The target was the phage tail assembly chaperone-like domain-containing protein from Pseudomonas.

Target sequence: MMKALIQDGAVVGFVTGDAMGERLPEGLPVGVGWRFERGVFSAPIDAPLPGVSLLVERAWRDGELAQWLWLRDRHRDQLDLAVDTTLTSEQFSALLIYLQALRDWPQSNAFPDVSARPMPPTFLEQMRMDQ

Starting antibody Fv, numbered sequentially along each chain: VH: QVQLVQSGAEVKKPGASVKVSCKAFGYTFTWYNIHWVRQAPGQGLEWVGWINVYLDSTNYAQKFQGRVTMTRDTSISTAYMELSRLRSDDTAVYYCARSDDMKYYFDIWGQGTMVTVSS VL: DIQMTQSPSSVSASVGDRVTIACRASESILDDLNWYQQRPGKAPQLLIYAADNLHSGVPSRFSGSGSGTDFTLTINSLQPEDFATYYCQQYFDGQWTFGGGTKLEIK

The predicted pose of the binder on its target:
């Protein structure tokens, strides 16, 4: 039987077995980010919830930064050595715009709504697929 | 030898503008961003805004929106903050400070520029 | 808007004392909090970043803790050079807001 993990009034995960958690009501599609108050689950409404949904989306943002930061570092190294860069100047500017949007993502009114995440430039998606 | 060196003290009348410069030494200027922070005499620190040095994009504190302009000249490794329509409560020391474009803290600060606004 | 409240506004202490300074955010800022030290007539200097990470060159007697809304800076065994004003700073909402400061004075 699956149970919800609650932190700061919000669902942060699910467990099974003997782990402590709040029992899920039948037929209610409880998900991460739902509120739990006085024994009652309620769906998220509008505003970003403080606590664990912010932590989960922050972790995604940090992982995305970490995945692509090496491209910035490589480009800077290539410029310092005065050799041909692997990225074009347009690709590098698009990379930096995306990295800045990721840095700013927690500041957005839409944070932590996954559907409103910054969109990577096409060449990054191509590189991800080729990995 | 990493440092930020700011322009000298300014005395202005209400309604005027001031432009403070912040010259970077000892590091690649476009790899770091520049923030501006002010401190009125005997008061705390107040963030004014920042500029992304590479992208030339800015973000200002709401209080200063419409009165502040932040720019930079990458050929001389210098950032600028211009504050217009000065009032007596703009009297403060103005600091520039840098942050790495992936960090969220100010690791190197300028020495500060006193701007005095009096009639 | 996120407000940052520091307490106490001032504290008087002796060399060797342990001092704790509090910083409270009006809403959760996760761990997006820095601490700065400012000596009289000087620019601020970074002490702690991301709530509990000691900046390079900062003595180990300084420590930070907390997450969410409640944060502390602790100075273990106060030294003469530690008499200064301390500021917390949040950056969660992109409005790099400082607390009001805590002045640490020699008793």
């Amino acid at each position: 039987m699956m149970k919800a993990l609650i932190q700061d009034g919000a669902v942060v995960g699910f467990v099974t077995g003997d782990a402590m958690g709040e029992r899920l009501p039948e037929g209610l599609p409880v998900g991460v980010g739902w509120r739990f108050e006085r024994g009652v689950f309620s769906a998220p409404i509008d505003a970003p919830l403080p606590g664990v949904s912010l932590l989960v989306e922050r972790a995604w943002r940090d992982g995305e930064l970490a995945q692509w930061l090496w491209l910035r570092d490589r480009h800077r190294d290539q410029l310092d050595l005065a050799v041909d860069t692997t990225l074009t100047s347009e690709q590098f500017s698009a990379l930096l715009i995306y990295l800045q949007a990721l840095r700013d993502w927690p500041q957005s009114n839409a944070f932590p709504d996954v559907s409103a995440r910054p969109m990577p430039p096409t060449f990054l998606e191509q590189m991800r697929m080729d990995q | 030898q990493v440092q930020l060196v700011q322009s000298g003290a300014e005395v202005k009348k209400p309604g005027a503008s001031v432009k403070v410069s912040c010259k970077a030494f000892g590091y690649t200027f476009t790899w770091y961003n520049i923030h501006w922070v002010r401190q009125a005499p005997g008061q705390g620190l107040e963030w004014v805004g920042w500029i992304n040095v590479y992208l030339d994009s800015t973000n200002y504190a709401q209080k200063f929106q419409g009165r502040v302009t932040m720019t930079r000249d990458t050929s001389i490794s210098t950032a600028y903050m211009e504050l217009s329509r000065l009032r007596s409560d703009d009297t403060a020391v103005y600091y520039c400070a840098r942050s790495d474009d992936m960090k969220y803290y100010f690791d190197i600060w300028g020495q500060g520029t006193m701007v005095t606004v009096s009639s | 808007d996120i407000q940052m409240t520091q307490s106490p506004s001032s504290v008087s202490a002796s060399v060797g004392d342990r001092v704790t300074i509090a910083c409270r955010a009006s809403e959760s800022i996760l761990d997006d909090l820095n601490w700065y030290q400012q000596r009289p007539g000087k620019a601020p200097q970074l002490l702690i970043y991301a709530a509990d990470n000691l900046h390079s060159g900062v003595p180990s007697r300084f420590s930070g803790s907390g997450s969410g809304t409640d944060f502390t800076l602790t100075i273990n065994s106060l030294q003469p050079e530690d008499f200064a004003t301390y500021y917390c700073q949040q950056y969660f909402d992109g409005q790099w807001t400082f607390g009001g400061g805590t002045k640490l004075e020699i008793k």

All structures and binding outcomes here were computed predictions, not measurements.

## Design 1: heavy 54, light 94

Put simply, changing heavy tyrosine 54 to threonine and light glycine 94 to aspartate made the predicted binding weaker than that of the starting template. Heavy Tyr54 had rested against target Phe92 and Leu96, whereas threonine reached only Leu96. Light Asp94 met target Gln107 but sat near the like charge of target Asp104. The binder shifted, and heavy Asp101 lost its salt bridge to target Arg76. Lost packing or repulsion could each have contributed.

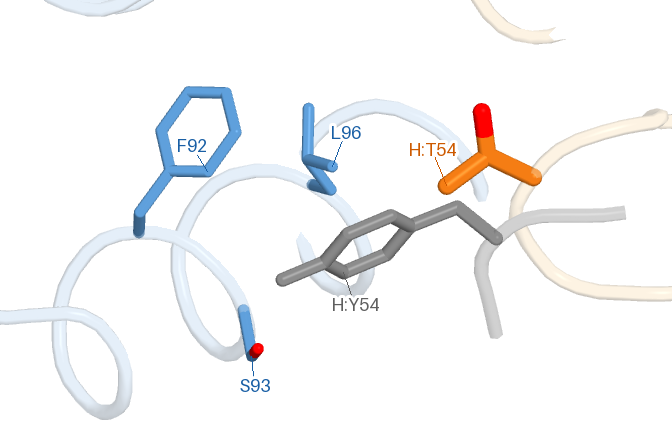
Heavy tyrosine 54 (gray) to threonine (orange), with target Phe92, Ser93 and Leu96 in blue. Only one of the repeated predictions is pictured each time, with dashes for its possible hydrogen bonds; some don't hold up in repeat predictions, and the text doesn't count them.

## Design 2: heavy 54, light 92

Heavy tyrosine 54 to glutamate with light phenylalanine 92 to isoleucine yielded a binder expected to grip far less firmly than the template. It could not be placed reliably, so its contacts were unknown. Light Phe92 had only grazed the target, while a charge beside hydrophobic target Phe92 and Leu96 was plausibly costly.

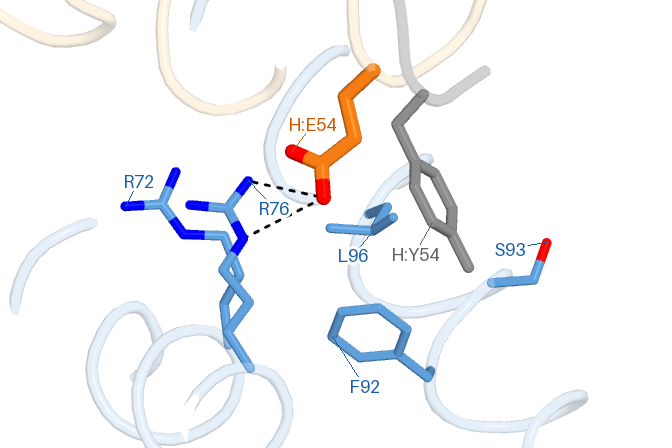
Heavy tyrosine 54 to glutamate, with target Arg72, Arg76, Phe92, Ser93 and Leu96.

## Design 3: heavy 31 and 103

Between the template and a variant changing heavy tryptophan 31 to tyrosine and heavy lysine 103 to alanine, the better predicted binder was the variant. Heavy Tyr31 still lay against target Arg76 and added a hydrogen bond to target Asp80. Heavy Ala103 kept the backbone hydrogen bond to target Arg103, which needed no lysine side chain, although heavy Met102 lost touch with target Leu65. Neither edit could be credited alone, and both entered the template.

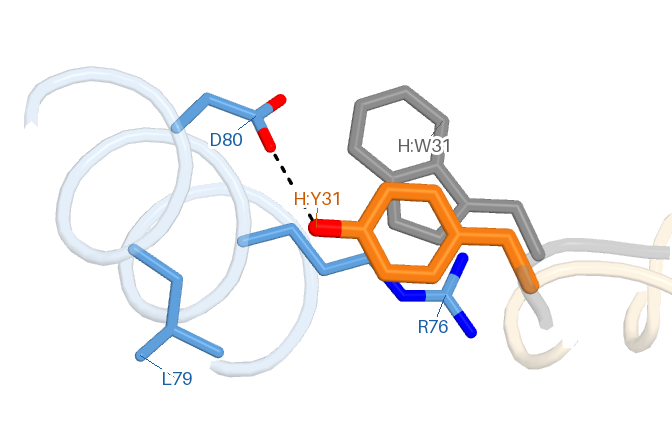
Heavy tryptophan 31 to tyrosine, with target Arg76, Leu79 and Asp80.

## Design 4: heavy 31 and 104

Computed against the template, heavy tyrosine 31 to histidine with heavy tyrosine 104 to glycine was strongly negative for binding. Heavy His31 stayed on target Arg76 and made a backbone hydrogen bond there, but the bond to target Asp80 disappeared. Glycine removed the ring that had covered target Arg103. Aromatic rings pair well with arginine's flat, charged end, so that loss probably mattered.

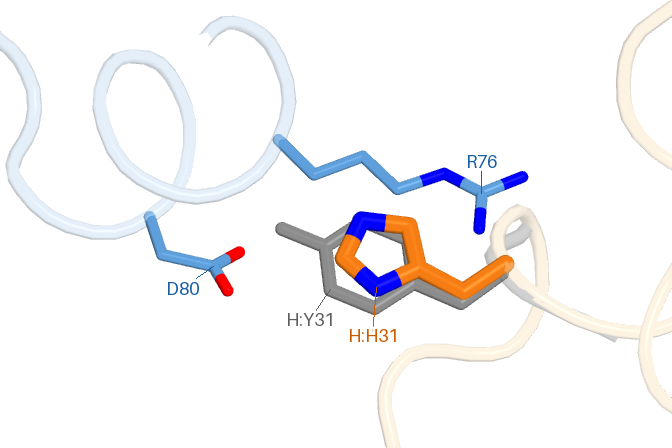
Heavy tyrosine 31 to histidine near target Arg76 and Asp80, with the template overlaid on the new pose.

## Design 5: heavy 104, light 92

Changing heavy tyrosine 104 to isoleucine and light phenylalanine 92 to glycine made the modelled binder stick far less tightly. Light Gly92 gained backbone hydrogen bonds to target Arg58 and Arg61, but the binder shifted, and heavy residues 102, 103 and 104 all lost contacts with target Arg103. A branched aliphatic side chain seemed a poor substitute for the tyrosine ring.

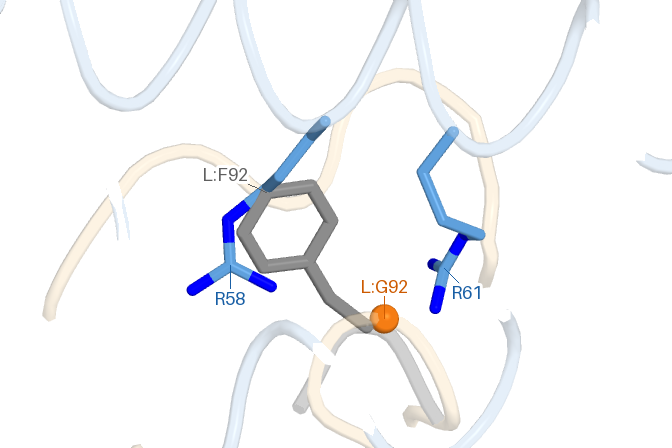
Light phenylalanine 92 to glycine near target Arg58 and Arg61, with the template overlaid on the new pose.

## Design 6: heavy 55, light 30

Heavy leucine 55 to glycine with light leucine 30 to tryptophan yielded a far weaker predicted grip than the template's. Heavy Leu55 had nestled against target Leu96 and Ile97, and light Leu30 against target Leu55 and Arg58. No dependable arrangement emerged for the variant. Removing hydrophobic contact at one site or crowding the other might have been responsible.

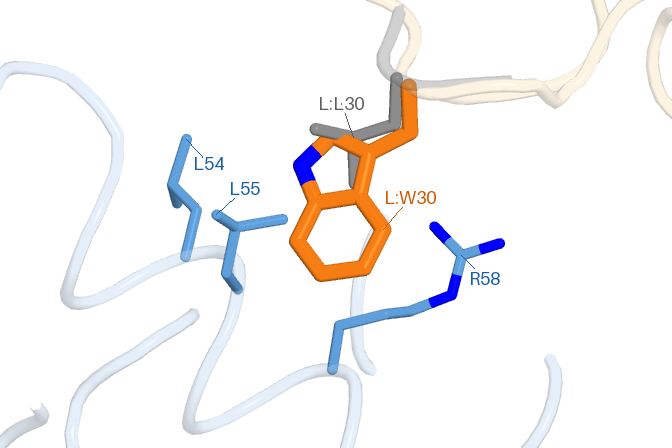
Light leucine 30 to tryptophan, overlaid on the template's pose, with target Leu54, Leu55 and Arg58.

## Design 7: light 32 and 93

Between the template and a variant changing light aspartate 32 to tryptophan and light aspartate 93 to tyrosine, the better predicted binder was the template by far. Light Trp32 leaned on target Arg58 but could not supply aspartate's salt bridge, and light position 93 remained peripheral. The binder shifted, and despite gains elsewhere, heavy Met102 and Ala103 lost contacts with target Arg103. Added bulk apparently did not repay these losses.

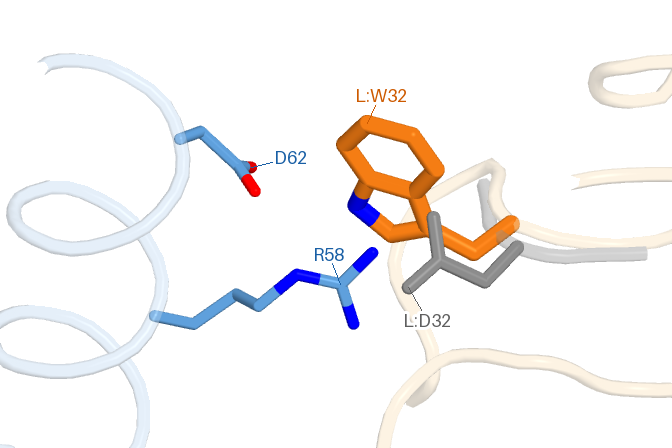
Light aspartate 32 to tryptophan near target Arg58 and Asp62, with the template overlaid on the new pose.

## Design 8: heavy 57, light 96

Computed against the template, heavy serine 57 to leucine with light tryptophan 96 to tyrosine was positive for binding. Neither old residue had touched the target consistently. Heavy Leu57 now brushed target Gln100, and light Tyr96 brushed target Arg103, to which heavy Met102 gained a backbone hydrogen bond. The edited residues' faint contacts explained little, so the benefit may have been indirect. Both edits were carried forward.

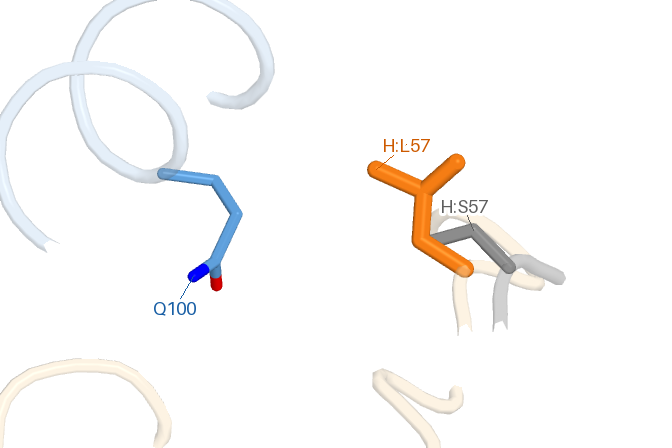
Heavy serine 57 to leucine, with target Gln100.

## Design 9: heavy 31 and 54

Put simply, heavy tyrosine 31 to tryptophan with heavy tyrosine 54 to phenylalanine left predicted binding about as before. Heavy Trp31 gave up the hydrogen bond to target Asp80 but spread across target Arg76, Leu79 and Asp80. Heavy Phe54 kept its ring on target Phe92, Ser93 and Leu96, without the hydrogen bond to Ser93. Broader packing and a new salt bridge from heavy Asp100 to target Arg76 may have offset the losses. The template stayed unchanged.

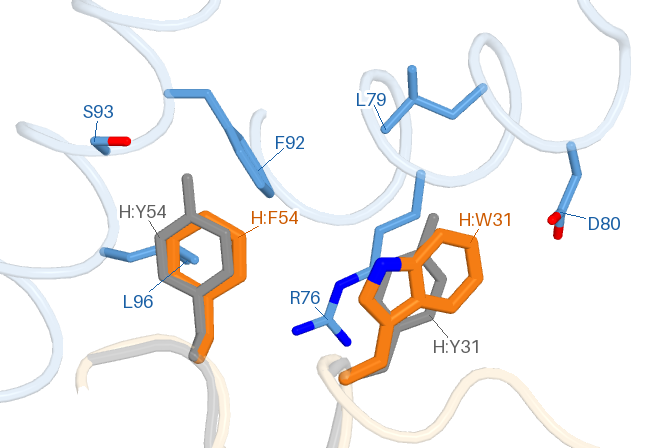
Heavy tyrosine 31 to tryptophan and tyrosine 54 to phenylalanine near target Arg76, Asp80, Phe92 and Leu96, with the template overlaid on the new pose.

## Design 10: heavy 101 and 102

Heavy aspartate 101 to glutamine with heavy methionine 102 to phenylalanine yielded a binder expected to hold far less firmly. Neutral glutamine lost the salt bridges to target Arg72 and Arg76. Methionine had fitted among target Leu69, Arg72, Leu99 and Arg103, whereas phenylalanine lay on target Ser93, Leu96 and Ile97 in a different binding arrangement. The original pairing of a charge with a flexible hydrophobic chain probably anchored the loop.

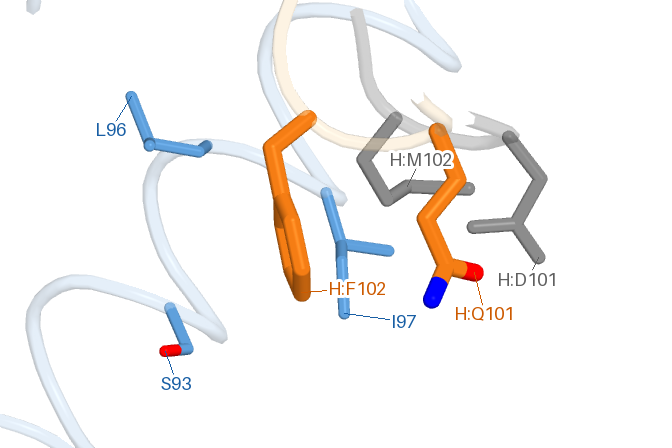
Heavy aspartate 101 to glutamine and methionine 102 to phenylalanine, with target Ser93, Leu96 and Ile97 and the template overlaid on the new pose.

## Design 11: heavy 30, light 30

Between the template and a variant changing heavy threonine 30 to tryptophan and light leucine 30 to glutamate, the better predicted binder was the variant. Threonine had only skimmed target Arg76, but tryptophan's large ring reached hydrophobic target Leu79 and Phe92. Neighbouring heavy Tyr31 gained hydrogen bonds with target Arg76. Light Glu30 kept little of leucine's contact with target Leu55 and Arg58, though its charge might have suited the arginine. Both edits joined the template, their separate effects unresolved.

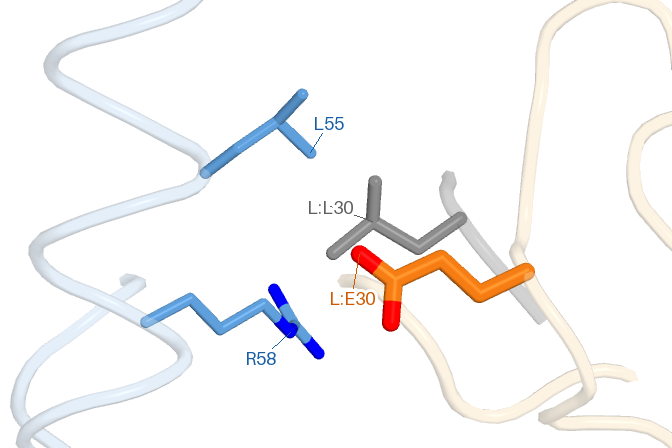
Light leucine 30 to glutamate, with target Leu55 and Arg58.

## Design 12: heavy 57 and 104

Computed against the template, heavy leucine 57 to isoleucine with heavy tyrosine 104 to proline was strongly negative for binding. Neither new residue held a steady contact. Target Arg103 lost the tyrosine's ring and hydrogen bond, along with backbone bonds from heavy Met102 and Ala103, perhaps because proline distorted the loop. A new salt bridge from light Glu30 to target Arg58 did not compensate.

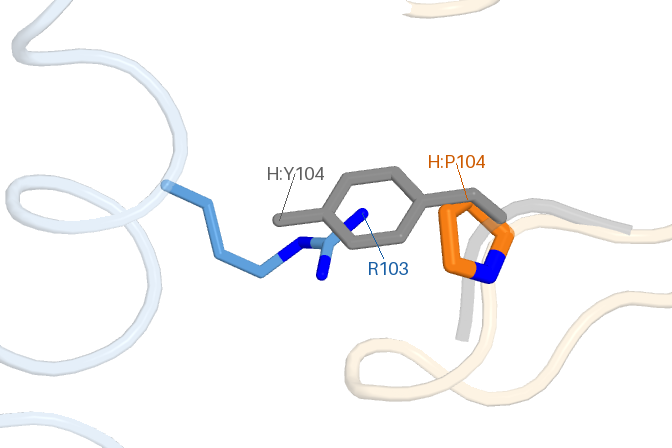
Heavy tyrosine 104 to proline, with target Arg103 and the template overlaid on the new pose.

## Design 13: heavy 54 and 104

Changing heavy tyrosine 54 to histidine and heavy tyrosine 104 to phenylalanine made the modelled binder stick less tightly. Heavy His54 retained target Phe92 and Leu96 but let go of Ser93. Heavy Phe104 still covered target Arg103, without the hydrogen bond. The decline was milder than in the other designs edited at heavy 104, which suggested value in the ring, though the accompanying edits differed.

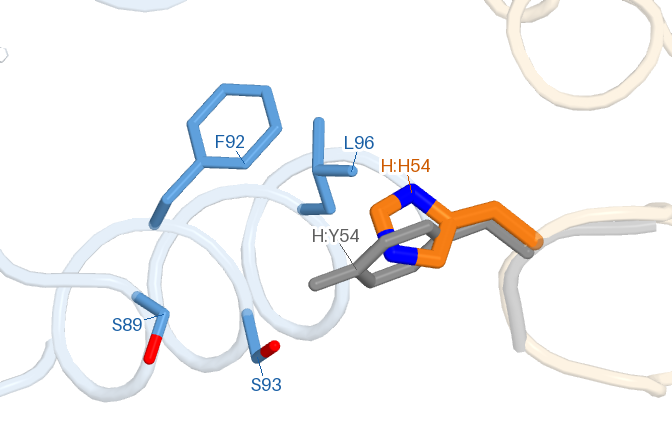
Heavy tyrosine 54 to histidine, with target Ser89, Phe92, Ser93 and Leu96.

## Design 14: heavy 101 and 104

Heavy aspartate 101 to tyrosine with heavy tyrosine 104 to glutamate yielded a far weaker predicted grip than the template's. The variant had no trustworthy placement. Its edits removed both a charge paired with target Arg72 and Arg76 and the ring on target Arg103, probably leaving the loop poorly anchored.

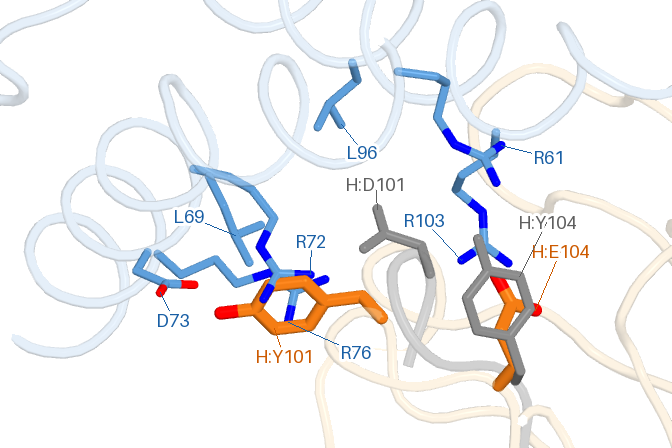
Heavy aspartate 101 to tyrosine and tyrosine 104 to glutamate, overlaid on the template's pose, with target Arg72, Arg76 and Arg103.

## What the predictions favored

Design 11 was the best overall, with far better predicted binding than the start. It carried heavy Trp30, Tyr31, Leu57 and Ala103, and light Glu30 and Tyr96.

Final sequence: VH: QVQLVQSGAEVKKPGASVKVSCKAFGYTFWYYNIHWVRQAPGQGLEWVGWINVYLDLTNYAQKFQGRVTMTRDTSISTAYMELSRLRSDDTAVYYCARSDDMAYYFDIWGQGTMVTVSS VL: DIQMTQSPSSVSASVGDRVTIACRASESIEDDLNWYQQRPGKAPQLLIYAADNLHSGVPSRFSGSGSGTDFTLTINSLQPEDFATYYCQQYFDGQYTFGGGTKLEIK

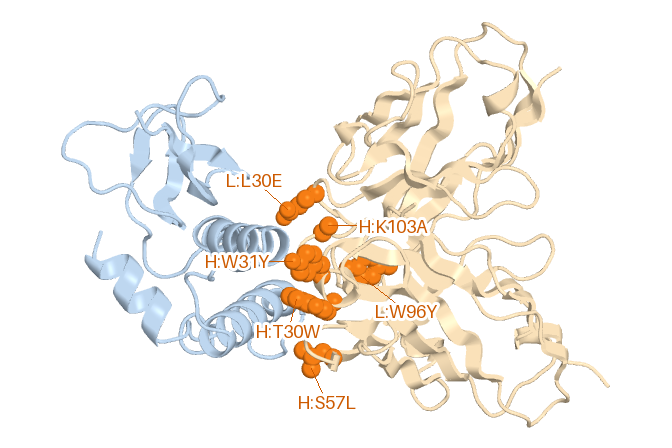
The final complex, with the target pale blue, the binder pale orange and side chains that differ from the start as orange spheres.

On this helical, arginine-rich surface, the predictions favored acidic side chains at heavy 100 and 101 for target Arg72 and Arg76, and at light 32 for target Arg58. They favored flexible methionine at heavy 102 among the target's leucines, and tyrosine at heavy 104 against target Arg103. The loop's backbone also held that arginine, and alanine sufficed at heavy 103.

Over target Leu79, Phe92, Leu96 and Ile97, the preferred designs placed large aromatic rings at heavy 30 and 54 and leucine at heavy 55, with tyrosine or tryptophan at heavy 31 beside target Arg76. Because edits came in pairs, each preference remained an inference. The predictions argued against small or charged residues at heavy 54, removing the charge at heavy 101 or light 32, and losing the aromatic ring at heavy 104.